The surface of the NusG antitermination factor from Flavobacteriales that our binder covers is a patch of aromatic and aliphatic side chains, drawn from strands, loops and a helix, with a few charged residues alongside.

The target sequence: MPWYVIYTKPKSEIKTAQRLEKIGVEVFCPVKNEIRQWSDRKKKFTVPLFTSYLFVRLEEKDRAIVFEVPGVNNYLFWLGQPAIVRDNEIDIIKKWVNDDAVEDIQLMHLKAGDRLIIKKGAFKDREAVVQKIGKRRCKLVLPTMGILLEAKLNEVCASENYRL

Our starting point, an 88-residue minibinder: QDFFEEFEELEEKLEEADEDEYEDLFYELAEFGEEFQKYVEEEEEEVDEEDEEAKEELEENEELLALAKLTHFTLQVALGMNIKFLHQ

The predicted pose of the binder on its target:
């Protein structure tokens, strides 16, 4: 039973995941906590890790059932077919999103698998995962865009405020 | 042959890309992903479970493949490409 990728309406990823679960579909919609300043306290908000898509596990013959759910737009594709995500790839993504939240990590001593927030440039305020670390630069994975970047270490900060 | 280096080159292109270049990079990433997924699938079938170095290399390749797929999905959403594949 393969995993497929559902393109959803923006800002309804979590609701759509819940609706799919209610009709018996196995869903993976990873989320993260955002901490926002409220007067004299911090408040946690749960937001989707991937904007506008989530994963469903279905038999090929049952792919149409998702369209009964509000918020579902379509399947995403890869290699000219509905995208299929392998079980081990889902496990890898789960591992990435469930990595330990975060002590205050020194920004100049990042390690592979660390999460950070990009402070500058076109990807400002996006969460990234460290893939490789140099002395002054690092390579990052952007889960929401699936992109690796090279960034200066002083242009990023640890993402403790937004981890799941 | 060096999928990590090839993906690194794609990442550099994406980092520097203007909005009008994302569609071309989307198709480049699709070609990379097709070739790399076939390679990983063959490696997975041939790996010796007692060869710890080969298992570790497979894990690294599987992580890169997962990342390439996420990159492709994110670009697909950003480009607004909706393709319906419900029909058999």
């Amino acid at each position: 039973m393969p995993w497929y990728v559902i393109y959803t309406k923006p800002k309804s990823e979590i609701k759509t995941a819940q609706r799919l679960e209610k009709i018996g579909v196995e869903v993976f919609c990873p989320v993260k906590n955002e901490i926002r300043q409220w007067s004299d306290r911090k408040k946690k908000f749960t937001v989707p890790l991937f904007t506008s898509y989530l994963f469903v596990r279905l038999e090929e013959k049952d792919r149409a059932i998702v369209f009964e759910v509000p918020g579902v737009n379509n399947y995403l594709f890869w290699l000219g077919q509905p995208a299929i995500v392998r079980d081990n790839e889902i496990d890898i993504i789960k591992k990435w999103v469930n990595d330990d939240a975060v002590e205050d990590i020194q920004l100049m001593h990042l390690k592979a698998g660390d999460r950070l927030i990009i402070k500058k440039g076109a990807f400002k305020d996006r969460e990234a995962v460290v893939q490789k670390i140099g002395k002054r630069r690092c390579k990052l994975v952007l889960p929401t865009m699936g992109i690796l970047l090279e960034a200066k270490l002083n242009e990023v900060c640890a993402s403790e405020n937004y981890r799941l | 042959q060096d999928f990590f280096e090839e993906f690194e080159e794609l990442e550099e292109k994406l980092e520097e890309a203007d909005e009008d270049e994302y569609e071309d990079l989307f198709y480049e990433l699709a070609e990379f992903g097709e070739e790399f997924q076939k390679y990983v699938e063959e490696e997975e079938e041939e790996v010796d479970e007692e060869d710890e170095e080969a298992k570790e290399e497979l894990e690294e390749n599987e992580e890169l493949l997962a990342l390439a797929k996420l990159t492709h999905f994110t670009l697909q959403v950003a480009l607004g490409m909706n393709i319906k594949f419900l029909h058999q």

The binder meets this patch mainly through its third helix. All structures and binding effects here are predicted by computation, and none is measured. Each candidate is made from, and compared with, the best design so far, which we call the template. Substitutions are always in the binder.

## Position 12

We begin with E12→D, and computed binding is about the same. Neither acid at this helix 1 site holds a contact with the target. We keep the template.

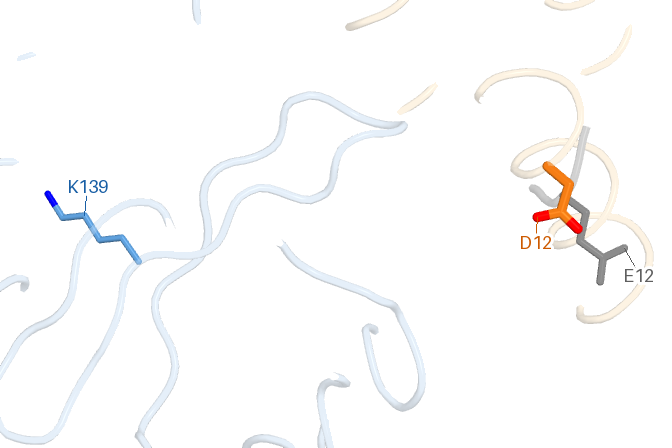
E12→D with target K139, showing the old side chain in gray, the new in orange and the target residue in blue. Dashes in these pictures mark polar contacts in a single prediction; the text counts only contacts that most of the models share.

## Position 69

With K69→Q in helix 3, computed binding goes down sharply. The lysine rests against target W78, hydrogen-bonds to the I84 backbone and forms a salt bridge with E89. Neutral glutamine cannot make that bridge, which may be why this candidate has no reliable placement. Lysine stays.

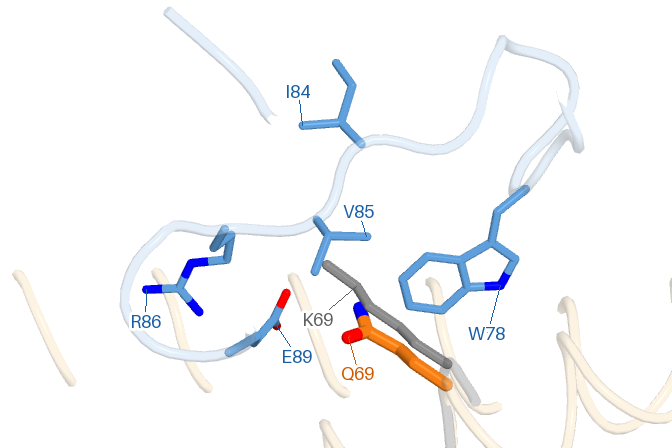
K69→Q laid onto the earlier pose, with target W78, I84, V85, R86 and E89.

## Position 14

L14→W scores level with the template. Neither side chain engages the target steadily from helix 1, and although binder V77 gains contact with target Y53, we keep leucine.

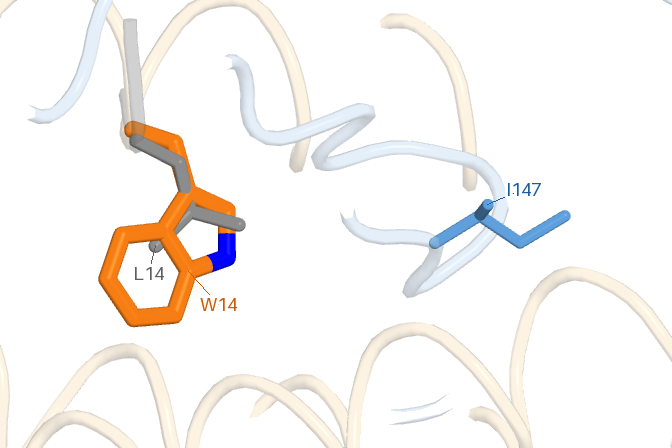
L14→W with target I147.

## Position 7

After F7→L, computed binding holds steady. The binder shifts, but this helix 1 position has no lasting target contact either way. The template stands.

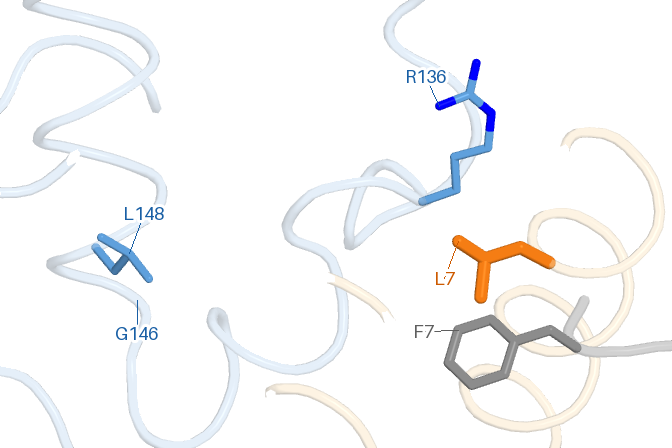
F7→L with target R136, G146 and L148.

## Position 26

F26→M, in helix 2, scores far below the template and is dropped. No dependable bound arrangement emerges. Contacts do not explain this, since F26 has no steady target partner; perhaps its ring supports the binder's own fold.

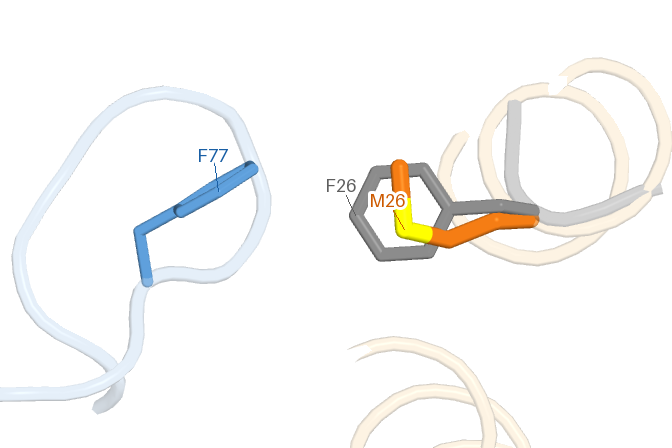
F26→M laid onto the earlier pose, with target F77.

## Positions 15 and 70

Combine E15→D with L70→K, and computed binding goes down steeply, leaving the pose uncertain. E15 in helix 1 has no steady contact, whereas L70 in helix 3 nestles against target F50, I93 and W96. Burying a charge there is the likely problem, though neither substitution is isolated. We discard both.

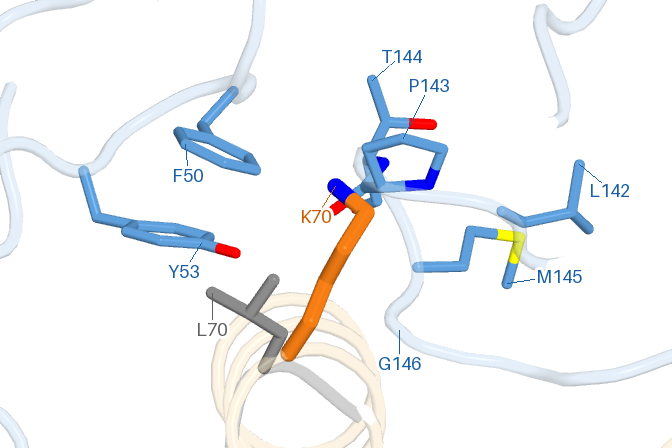
L70→K laid onto the earlier pose, with target F50, Y53 and L142 through G146.

## Position 85

F85→Y leaves computed binding essentially unchanged. The pose moves and this loop residue loses its contact with target F77, suggesting that the contact is dispensable. We retain phenylalanine.

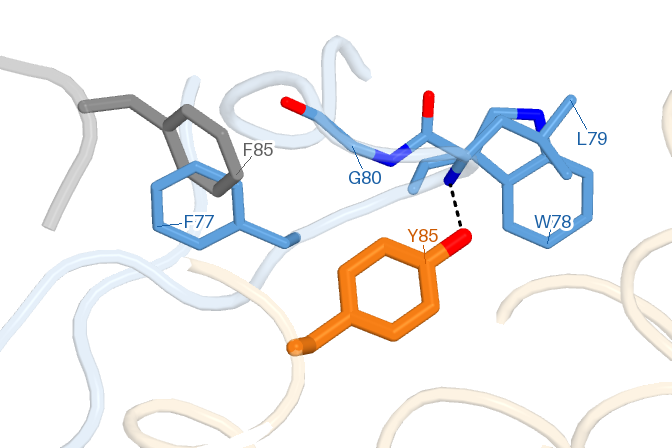
F85→Y with target F77 through G80, the old binder laid onto the new pose.

## Positions 11 and 88

Together, E11→M and Q88→K score about even with the template. Neither the helix 1 site nor the terminal residue contacts the target consistently, before or after. The binder shifts, and its L65 leaves target E89. Neither substitution is kept.

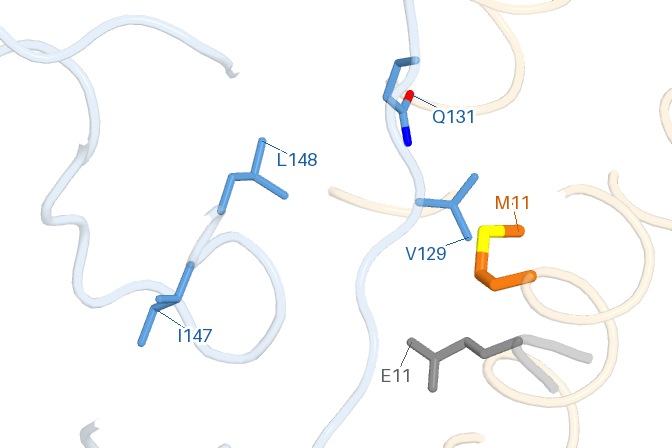
E11→M with target V129, Q131, I147 and L148.

## Position 71

Next is T71→R, which scores far below the template. This helix 3 threonine only grazes target M145. A long, charged arginine may not fit beside that nonpolar surface, and the candidate cannot be placed with confidence. Threonine stays.

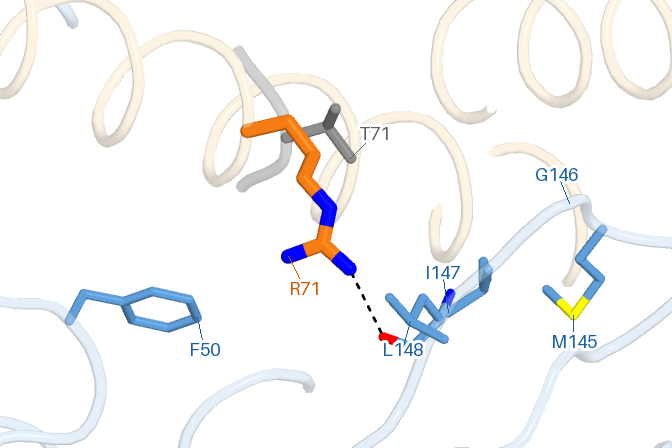
T71→R with target F50 and M145 through L148.

## Positions 44 and 82

With E44→H and N82→D, computed binding hardly moves. Helix 2 loses the salt bridge from E44 to target R86, and loop residue 82 leaves target Y7. In the shifted pose, binder E62 pairs with R86 instead, possibly compensating, while binder K69 approaches that positive charge and L65 leaves target E89. The template stands.

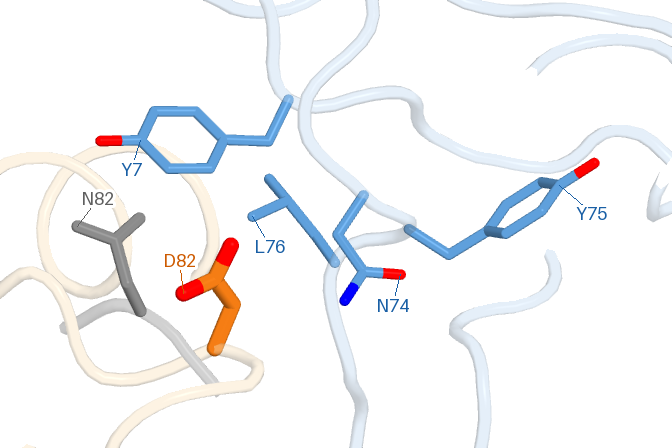
N82→D with target Y7, N74, Y75 and L76.

## Position 70

For L70→M, computed binding goes up. Methionine keeps leucine's contacts with target F50, I93 and W96, reaches F55 and V85 too, and adds a backbone hydrogen bond to Y53. Meanwhile binder F73 gives up target F55, and binder L65 loses target E89. A longer, flexible, still nonpolar chain appears to fill this pocket better. This candidate becomes the template.

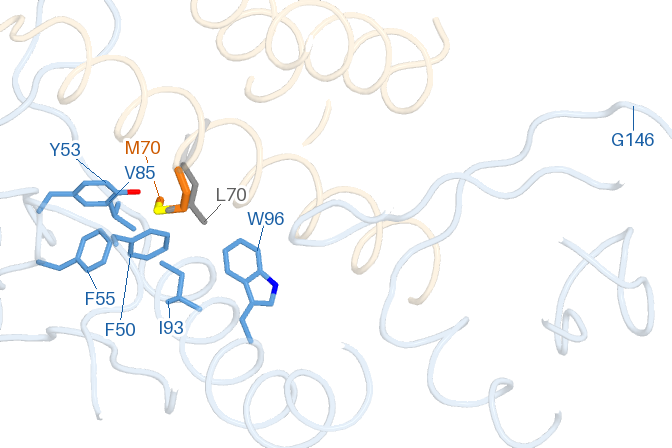
L70→M with target F50, Y53, F55, V85, I93 and W96.

## Positions 4 and 76

F4→Y with Q76→K scores below the new template, so neither is adopted. Position 4, in helix 1, has no steady contact either way. In helix 3, lysine preserves glutamine's hydrogen bond to the target F77 backbone but loses its packing against L76. Binder I83 also parts from F77. Looser packing may account for the decline.

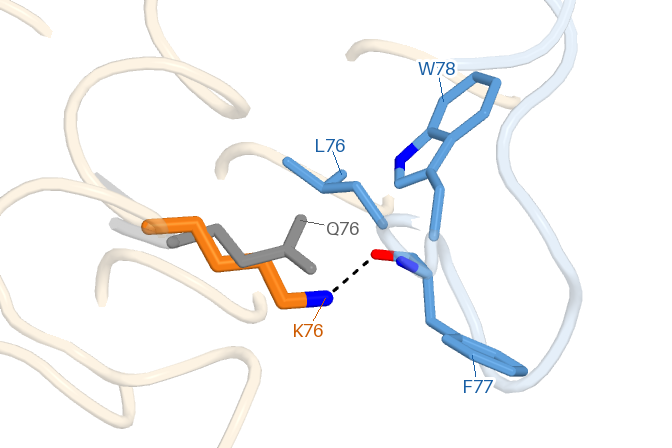
Q76→K with target L76, F77 and W78, the old binder laid onto the new pose.

## Position 12 again

On this template, E12→D makes no real difference to computed binding. Both acids still lack a steady target partner, and glutamate remains.

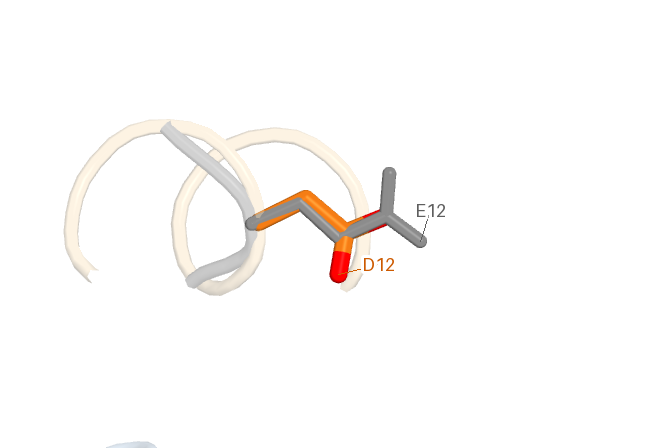
E12→D, the old binder laid onto the new pose, with no target residue near enough to draw.

## Position 4

F4→Y alone scores on a par with the template and is set aside. Neither ring holds a target contact. This points to Q76→K as the source of the earlier pair's decline.

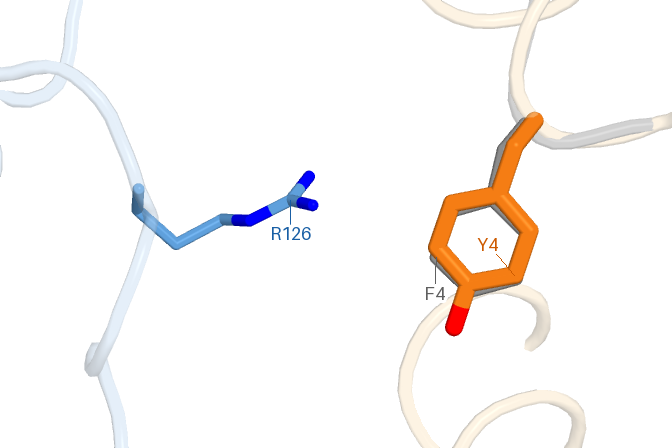
F4→Y with target R126, the old binder laid onto the new pose.

## Positions 26 and 83

When F26→Q accompanies I83→V, computed binding goes down. The shorter loop valine loses isoleucine's contact with target F77, and binder V77 loses target L76. Position 26 has no steady contact, yet replacing it was costly before, so either substitution could be responsible. We keep neither.

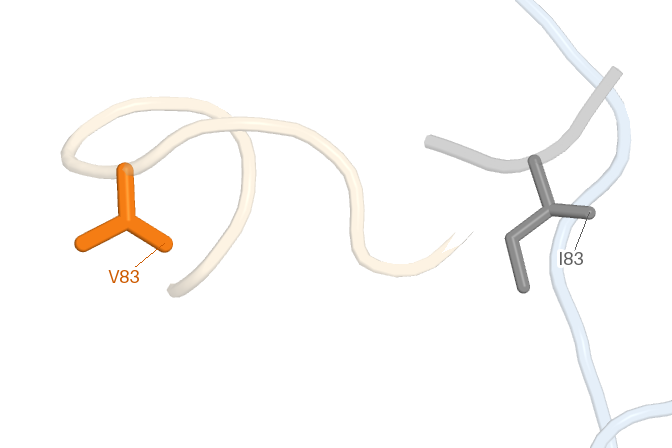
I83→V, the old binder laid onto the new pose, with no target residue near enough to draw.

## Positions 62 and 73

E62→K and F73→Y, both in helix 3, score far below the template and are discarded. Position 62 trades a hydrogen bond with target N88 for glancing contact. Tyrosine keeps target V5, Y53, L76 and A83 but loses V85, perhaps because its hydroxyl suits that nonpolar site poorly. Binder K69 loses its hydrogen bond to target I84, binder I83 leaves target F77, and binder E41 replaces E44 opposite target R86. We cannot separate the two substitutions' effects.

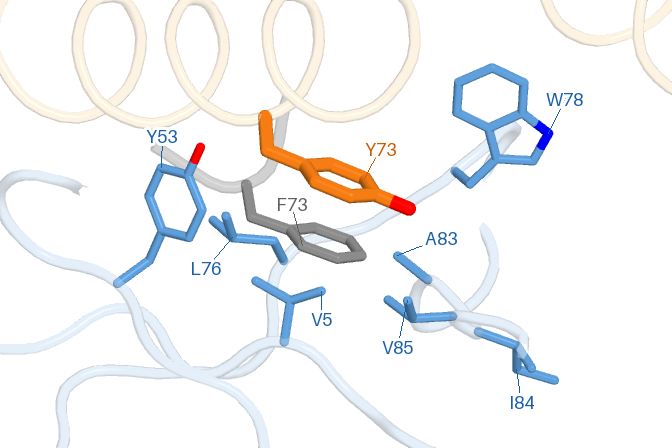
F73→Y with target V5, Y53, L76, W78 and A83 through V85.

## Positions 34 and 81

E34→Y and M81→G together score above the template. In helix 2, tyrosine lies against target L79 as glutamate does, and a ring plausibly suits leucine better than an acid. Loop position 81 swaps a faint contact with target L76 for one with Y7, and glycine may let the loop relax. Binder I83 loses target F77. Neither substitution can take sole credit, and both enter the template.

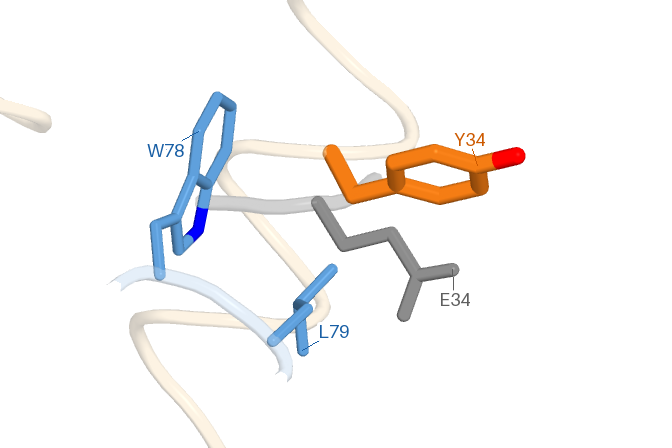
E34→Y with target W78 and L79.

## Position 67

With L67→I in helix 3, computed binding stays about where it is. Isoleucine retains target W96 and M145 but loses R126. Changes elsewhere may cancel out: for example, binder E62 gains a salt bridge with target R86, while binder M70 loses target V85. Leucine stays.

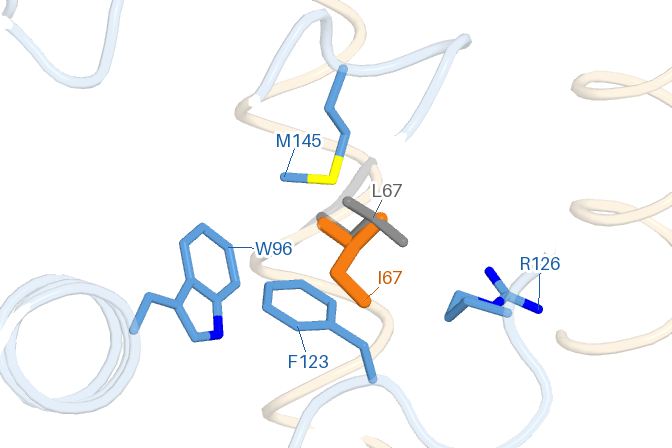
L67→I with target W96, F123, R126 and M145.

## What the predictions favor

The best design carries E34→Y, L70→M and M81→G. It scores far above the start, with a confidently predicted interface.

Its sequence: QDFFEEFEELEEKLEEADEDEYEDLFYELAEFGYEFQKYVEEEEEEVDEEDEEAKEELEENEELLALAKMTHFTLQVALGGNIKFLHQ

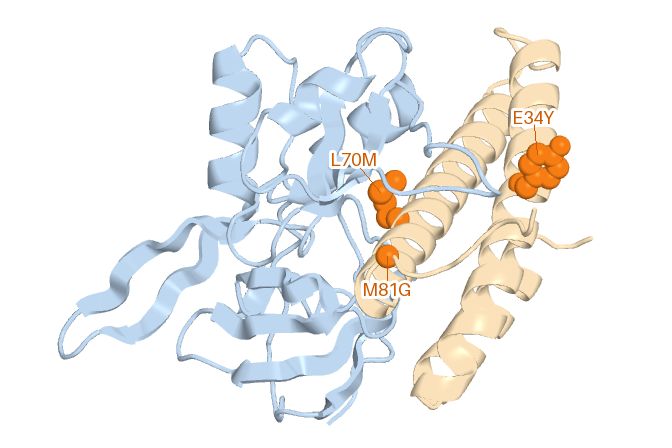
The final complex, with the target pale blue, the binder pale orange and side chains that differ from the start as orange spheres.

So what does this target want? The predictions favor a helix with a nonpolar center: flexible methionine at 70 among target F50, F55, V85, I93 and W96, phenylalanine at 73 against V5, Y53 and L76, and the binder's A66, L67 and V77 packing alongside.

Polar partners surround that center. Binder K69 pairs with target E89 and the I84 backbone, Q76 hydrogen-bonds to the target F77 backbone, and T74 to target Y53. Tyrosine at 34, over target L79, is favored in combination with glycine at 81. Binder E44 and E11 form salt bridges with target R86 and R126 in the final model, though earlier paired substitutions replace each without a clear cost.

The predictions argue against removing the charge at 69, placing arginine at 71 or lysine at 76, and replacing F26, despite its lack of steady target contact. Less certainly, since the evidence comes from pairs, they also disfavor lysine at 70, and lysine at 62 together with tyrosine at 73.